How does a small protein hold on to a surface that mixes exposed β-strands, oily side chains and scattered charges? Strand edges offer backbone hydrogen bonds, nonpolar patches need a matching shape, and polar groups that give up water need new partners. Here that surface belongs to D-aminoacyl-tRNA deacylase from Actinomycetes, and the binder is a 69-residue minibinder. All the structures and binding outcomes that follow are computational estimates, and none has been measured.

The target sequence is: MRAVIQRATSGEVRVDGEVVGRLALPAGSAGDEAGAGSAAQVSSRGVGTPGDVDATPGKATLAGEGSGGARQGLVVLLGVQRGDGPTQVTTIARKIAELRILDDERSALDVHAPILVISQFTLYGDTRKGRRPSWTHAAPGDEAEPLVDAVVADLRGRGLHVETGQFGAMMEVSLVNDGPFTVLVEA

The starting binder is: GKLRKFDEKYFLSLGVKFENGEFTVPAKLFNPDAPPDDEITYKYKRTKDELILITTLNGIKFTERLPRQ

Predicted structure:
């Protein structure tokens, strides 16, 4: 199982011109000084009583603060290989949630960053010079879809806001890469 | 999983030339199992503020905006 993880200030997936998933960031992300208003939330998190922080139901996001204080999120391009299973699902989901590529070396889990997962991604191949890209290791759609769903479910079970593309559709993906930072991970 | 900054500077370090509206990179940058001569083609647009990369992979069109620093 492979993922291309991109740090982004915006992201969306369109199918037939309609948005089917997006990176659920607050309006006025990286280009807006209003994002600095999260300073109050940052100060409460920085108080340094770790035991209280991990136990609070207040970690559950308020409706207006779902992906709340994060100015950035992750666009994840997820590819499933033949023979992938629950071990690969758990490993890739942990890497997505815990990788410290956000500001101040923070993870998506640390700041509750939103995630946009795009399935059936193959990082490979264009038919340049009539050559055919090799897809022989990619899992078929009926094998891949349950595993993509399992990765999404694992991330949501960690309390993260996760939106998706439409599995098997002709998708148009657009994003603003923040950095730019891109990470390739495998399980 | 190593962190890589896939920006304009990185592509220049690979020997990419921004000349004819497109360029290629080795597919192995994103798939270690790719055949050695497989390539990914990017169309691009450069402005003073951003590099825009456009590629289509397996029926998915990607438009990626990279702020220029």

The binder's fourth strand pairs with the target from Met171 to Asn177, its N-terminal loop lies along target Pro180 to Val183, and a middle loop reaches target Arg2. Each variant makes one substitution in the working design, the best binder so far, and is compared with it.

How would changing binder Lys5 to Glu alter engagement with the target? Predicted engagement is essentially unchanged, so Lys5 stays. The lysine rests against target Pro180, whereas glutamate leans on Phe181, and binder Asn31 gains a hydrogen bond to the backbone of target Leu123. With nonpolar neighbours, the sign of this loop residue's charge seems to matter little.

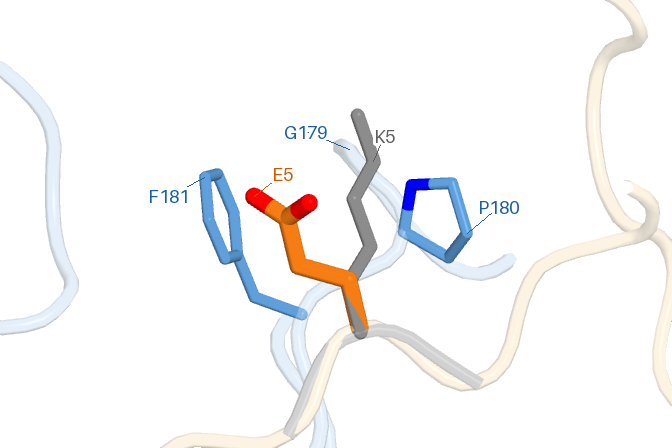
Binder Lys5 to Glu near target Gly179, Pro180 and Phe181, with the old side chain gray, the new one orange and target residues blue. Each close-up shows one of several predicted models, with close polar atoms joined by dashes; the discussion ignores those that don't recur across predictions.

True or false: does substituting binder Arg4 to Lys strengthen binding? False; predicted binding is about the same, and Arg4 remains. This loop arginine makes a backbone hydrogen bond with target Thr182, while lysine keeps the positive charge but only grazes that residue. The looser contact appears tolerable.

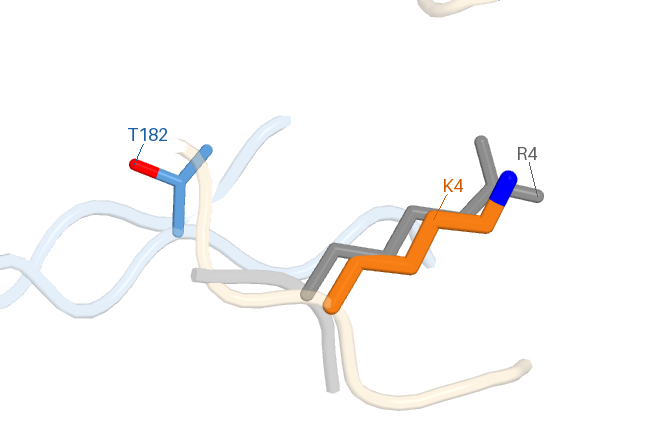
Binder Arg4 to Lys beside target Thr182.

Does Ile60 to Val, in the binder's fourth strand, make a better or a worse binder? Neither; the prediction is comparable, and Ile60 is kept. Both β-branched residues suit a strand and both lie against target Met171, so isoleucine's extra carbon apparently adds little.

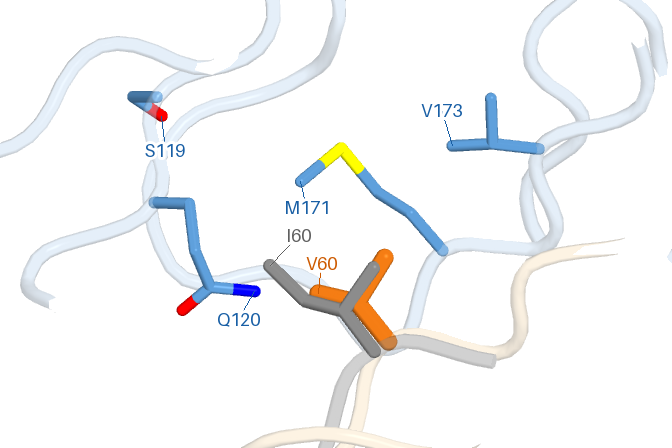
Binder Ile60 to Val among target Ser119, Gln120, Met171 and Val173.

Does Asp33 to Gly, in the binder's middle loop, help or harm binding? Neither, really, in the prediction, so Asp33 stays. Its salt bridge with target Arg2 disappears with the side chain, while binder Asn31 picks up a hydrogen bond to the backbone of target Leu123. Either the salt bridge is worth little or the new bond compensates.

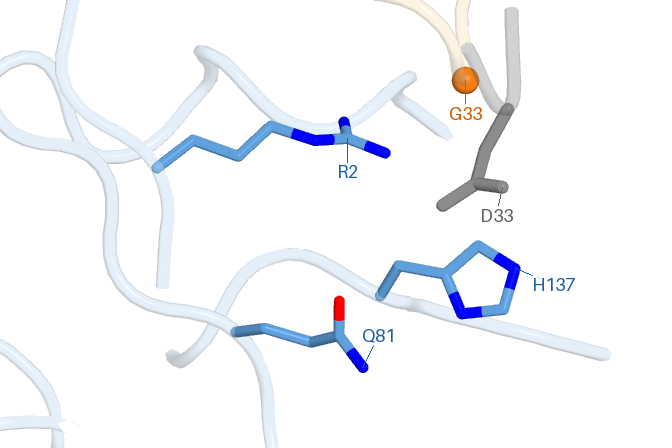
Binder Asp33 to Gly with target Arg2, Gln81 and His137.

What does Phe6 to Met, in the binder's N-terminal loop, do to engagement? It strengthens predicted engagement, and Met6 enters the working design. Phenylalanine sits against target Thr182; methionine preserves that contact and adds a backbone hydrogen bond with Pro180. A flexible nonpolar chain may let the loop settle where a rigid ring holds it away.

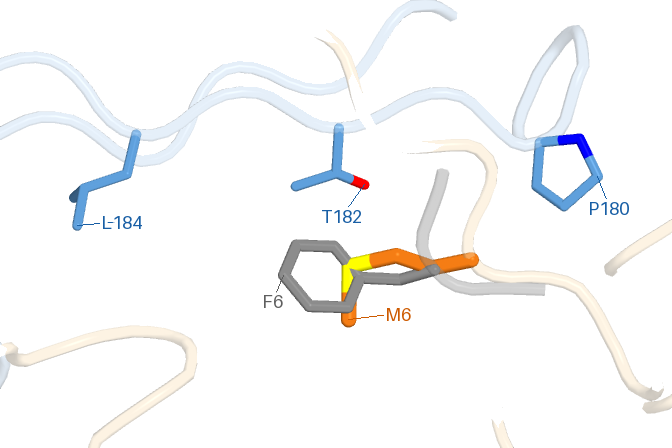
Binder Phe6 to Met near target Pro180, Thr182 and Leu184.

True or false: does binder Phe30 to Ile improve binding? False; predicted binding gets much weaker, and Phe30 is retained. From the middle loop, the ring reaches target Val4, but isoleucine loses that contact and only brushes Leu123. Both side chains are hydrophobic, so the spot probably needs the ring's reach and shape.

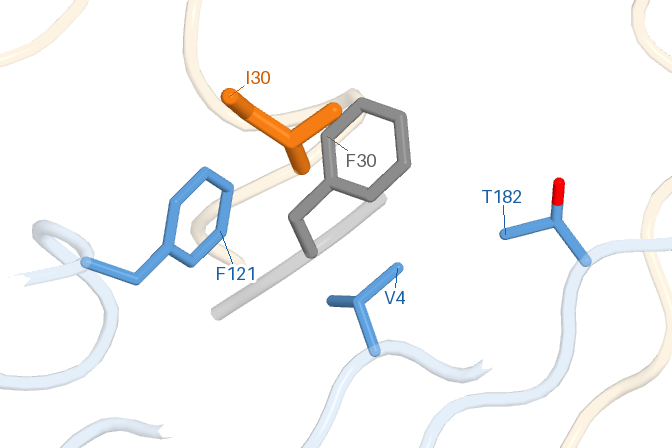
Binder Phe30 to Ile with target Val4, Phe121 and Thr182.

Is the binder better or worse with Pro67 to His, at the end of its fourth strand? It is predicted to stay comparable, and Pro67 remains. Proline makes only glancing contact with target Asn177 and Pro180, and histidine does the same with Val176. Binder Leu66 loses its contact with target Asn177, at no evident cost.

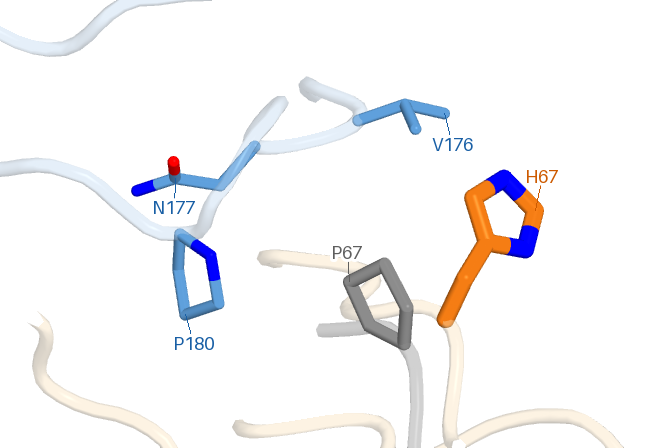
Binder Pro67 to His near target Val176, Asn177 and Pro180.

Does Glu64 to Gln, in the same binder strand, help or harm? It helps predicted binding, and Gln64 is carried forward. Glutamate hydrogen-bonds to target Gln6 and Asn177 and lies against Leu175. Glutamine keeps the latter two contacts, while binder Lys5 gains one with target Gly179. Since a hydrogen bond is lost in this model, the benefit may come from a neutral amide being easier to bury beside leucine than a charged carboxylate.

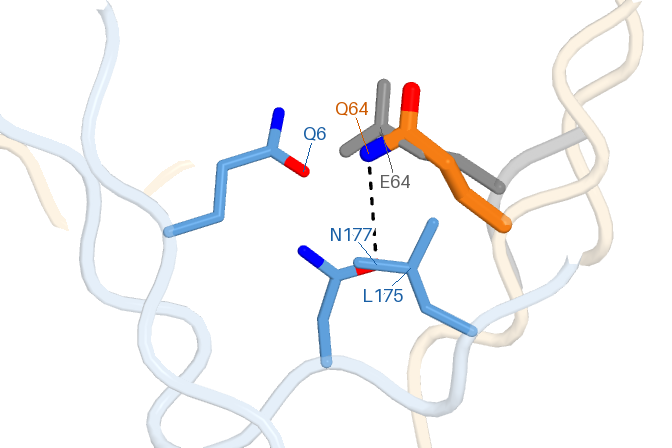
Binder Glu64 to Gln among target Gln6, Leu175 and Asn177.

How does the next position along, binder Arg65 to Ser, change engagement? It weakens predicted engagement, so Arg65 stays. Both residues make backbone hydrogen bonds with target Leu175 and Asn177 and touch Val176, although binder Leu3 loses contact with target Val183. The local contacts do not explain the drop; arginine's length or charge may contribute.

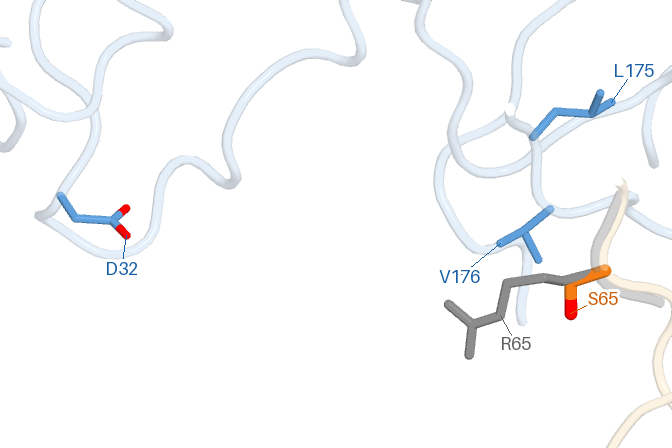
Binder Arg65 to Ser with target Asp32, Leu175 and Val176.

True or false: does binder Leu66 to Ile strengthen binding? True; predicted binding improves, and Ile66 joins Met6 and Gln64 in the working design. Both isomers nestle against target Asn177 and Pro180, so the partners alone give no explanation. Isoleucine's β-branch favors an extended backbone and may steady this end of the paired strand.

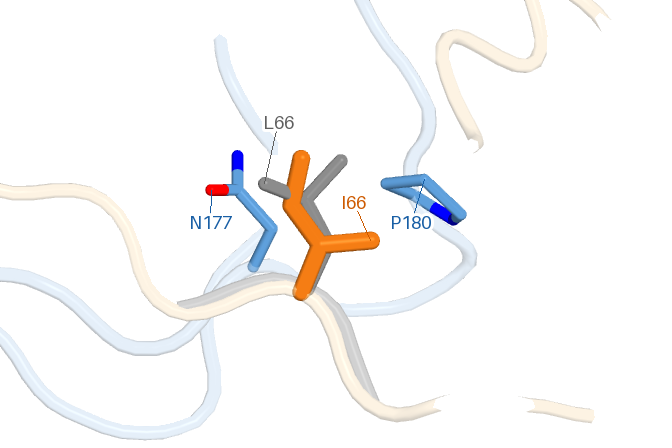
Binder Leu66 to Ile against target Asn177 and Pro180.

Would Asp33 to Phe give a better or a worse binder? A far worse one, by prediction, and Asp33 is kept. The salt bridge with target Arg2 gives way to a ring lying against that arginine, and binder Phe30 loses contact with target Val4. Glycine also gives up the salt bridge, without penalty, so the likelier trouble is bulk that displaces the loop.

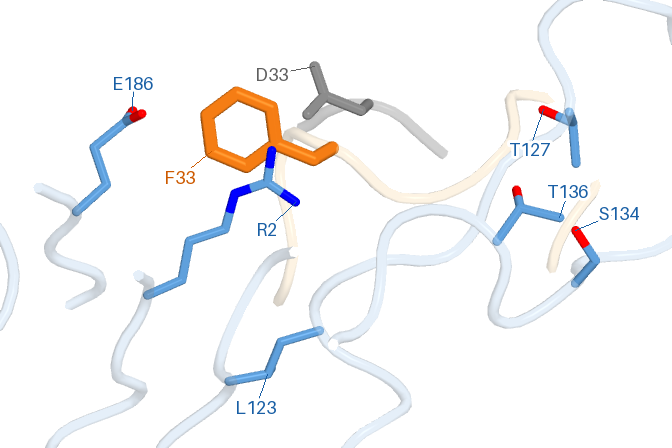
Binder Asp33 to Phe among target Arg2, Leu123, Thr127, Ser134, Thr136 and Glu186.

Does Leu57 to Gln, in the binder's third strand, help or harm? Neither, as modelled, so Leu57 remains. Leucine only skims target Gln120 and Thr122, while glutamine sits more closely against Thr122. This peripheral spot seems to accept polar and nonpolar side chains alike.

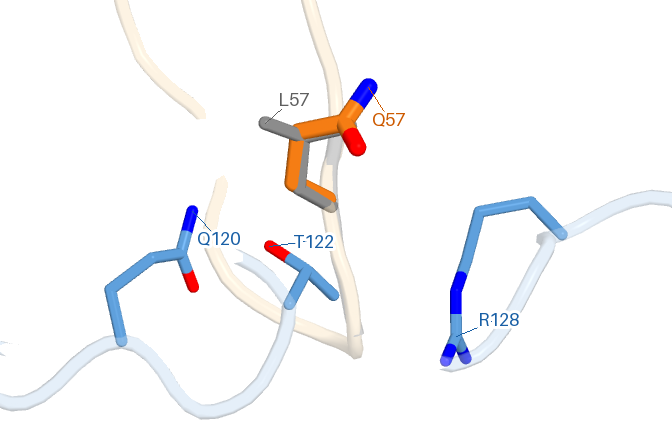
Binder Leu57 to Gln near target Gln120, Thr122 and Arg128.

How would binder Asp38 to Arg affect engagement? It leaves predicted engagement about the same, and Asp38 stays. This loop aspartate touches target Asp126, and arginine turns that pairing of like charges into a salt bridge. Attractive as the swap looks, water may screen these charges enough to blunt any gain.

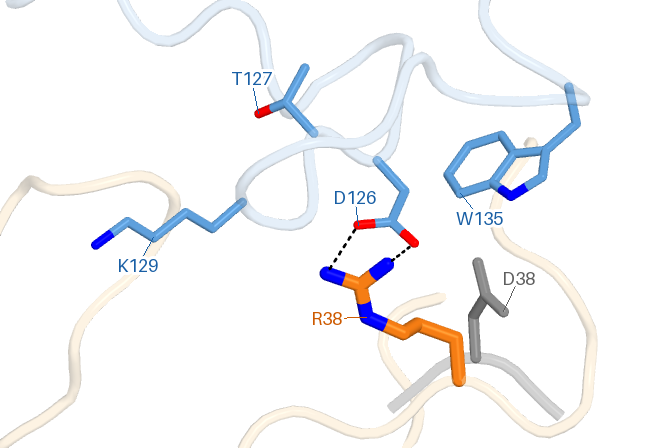
Binder Asp38 to Arg with target Asp126, Thr127, Lys129 and Trp135.

True or false: does binder Arg4 to Pro strengthen binding? False; predicted binding is far weaker, and Arg4 is retained. The backbone hydrogen bond with target Thr182 goes, leaving faint contacts with Pro180, Phe181 and Thr182. Binder Asp33 presses closer to target Arg2, but binder Pro32 loses Arg2 and binder Gln64 loses its hydrogen bond to target Asn177. Lysine loosens the Thr182 contact harmlessly, so proline, with its rigid ring and no backbone NH, probably distorts the loop and disturbs the wider interface.

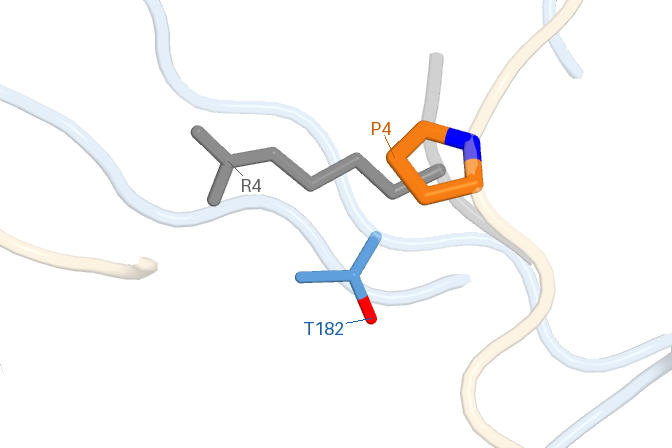
Binder Arg4 to Pro beside target Thr182.

Does Asn31 to Phe, in the middle loop, make the binder better or worse? Worse, in the prediction, so Asn31 stays. Asparagine hydrogen-bonds to target Arg2 and touches Leu123. Phenylalanine lies against Phe121 and Leu123 but cannot make that bond, and the added nonpolar contact apparently fails to repay the loss.

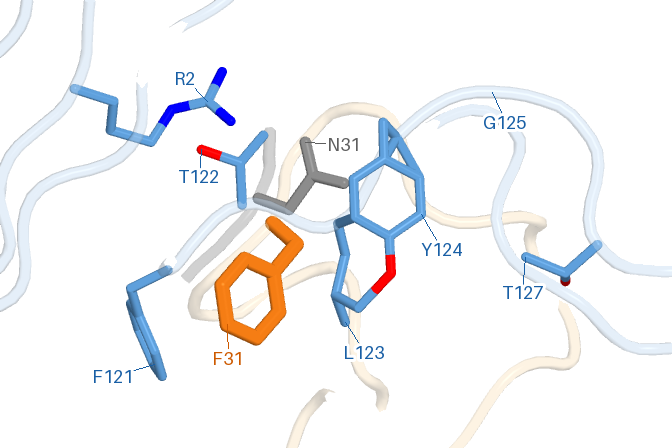
Binder Asn31 to Phe among target Arg2, Phe121, Thr122, Leu123, Tyr124, Gly125 and Thr127.

The best design overall carries Phe6 to Met, Glu64 to Gln and Leu66 to Ile. It is predicted to bind far better than the starting binder, with a confidently modelled interface in which binder Gln64 hydrogen-bonds to both target Gln6 and Asn177.

Its sequence is: GKLRKMDEKYFLSLGVKFENGEFTVPAKLFNPDAPPDDEITYKYKRTKDELILITTLNGIKFTQRIPRQ

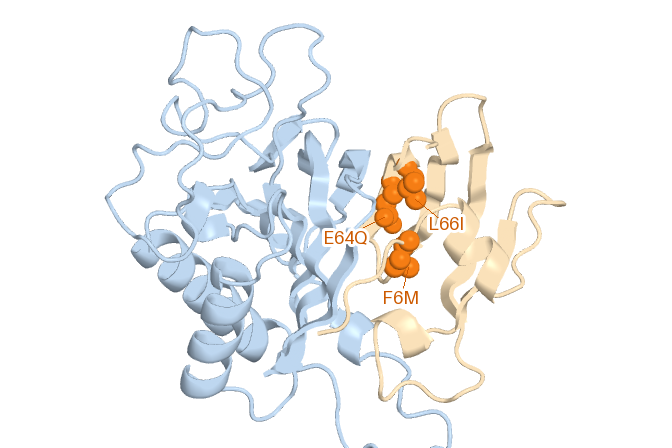
The final complex, with the target pale blue, the binder pale orange and the side chains that differ from the start as orange spheres.

What, then, does this target want? The predictions favor a binder strand whose residues 61, 63 and 65 pair through the backbone with target Met171 to Asn177, with Phe62 covering target Leu77 and Val173. Along that strand they prefer a neutral amide at 64, arginine over serine at 65, and β-branched isoleucine at 66. In the binder's N-terminal loop they favor flexible methionine at 6 and a backbone free to meet target Pro180 and Thr182. In its middle loop they favor an aromatic ring at 30 reaching target Val4, a polar residue at 31 bonding to Arg2, and something small at 33.

The changes to avoid are proline at binder position 4, a shorter branched side chain at 30, and bulky rings at 31 or 33. Binder positions 5, 38, 57, 60 and 67 tolerate the substitutions tried, and neither adding a salt bridge at 38 nor removing one with glycine at 33 makes an appreciable difference to predicted binding.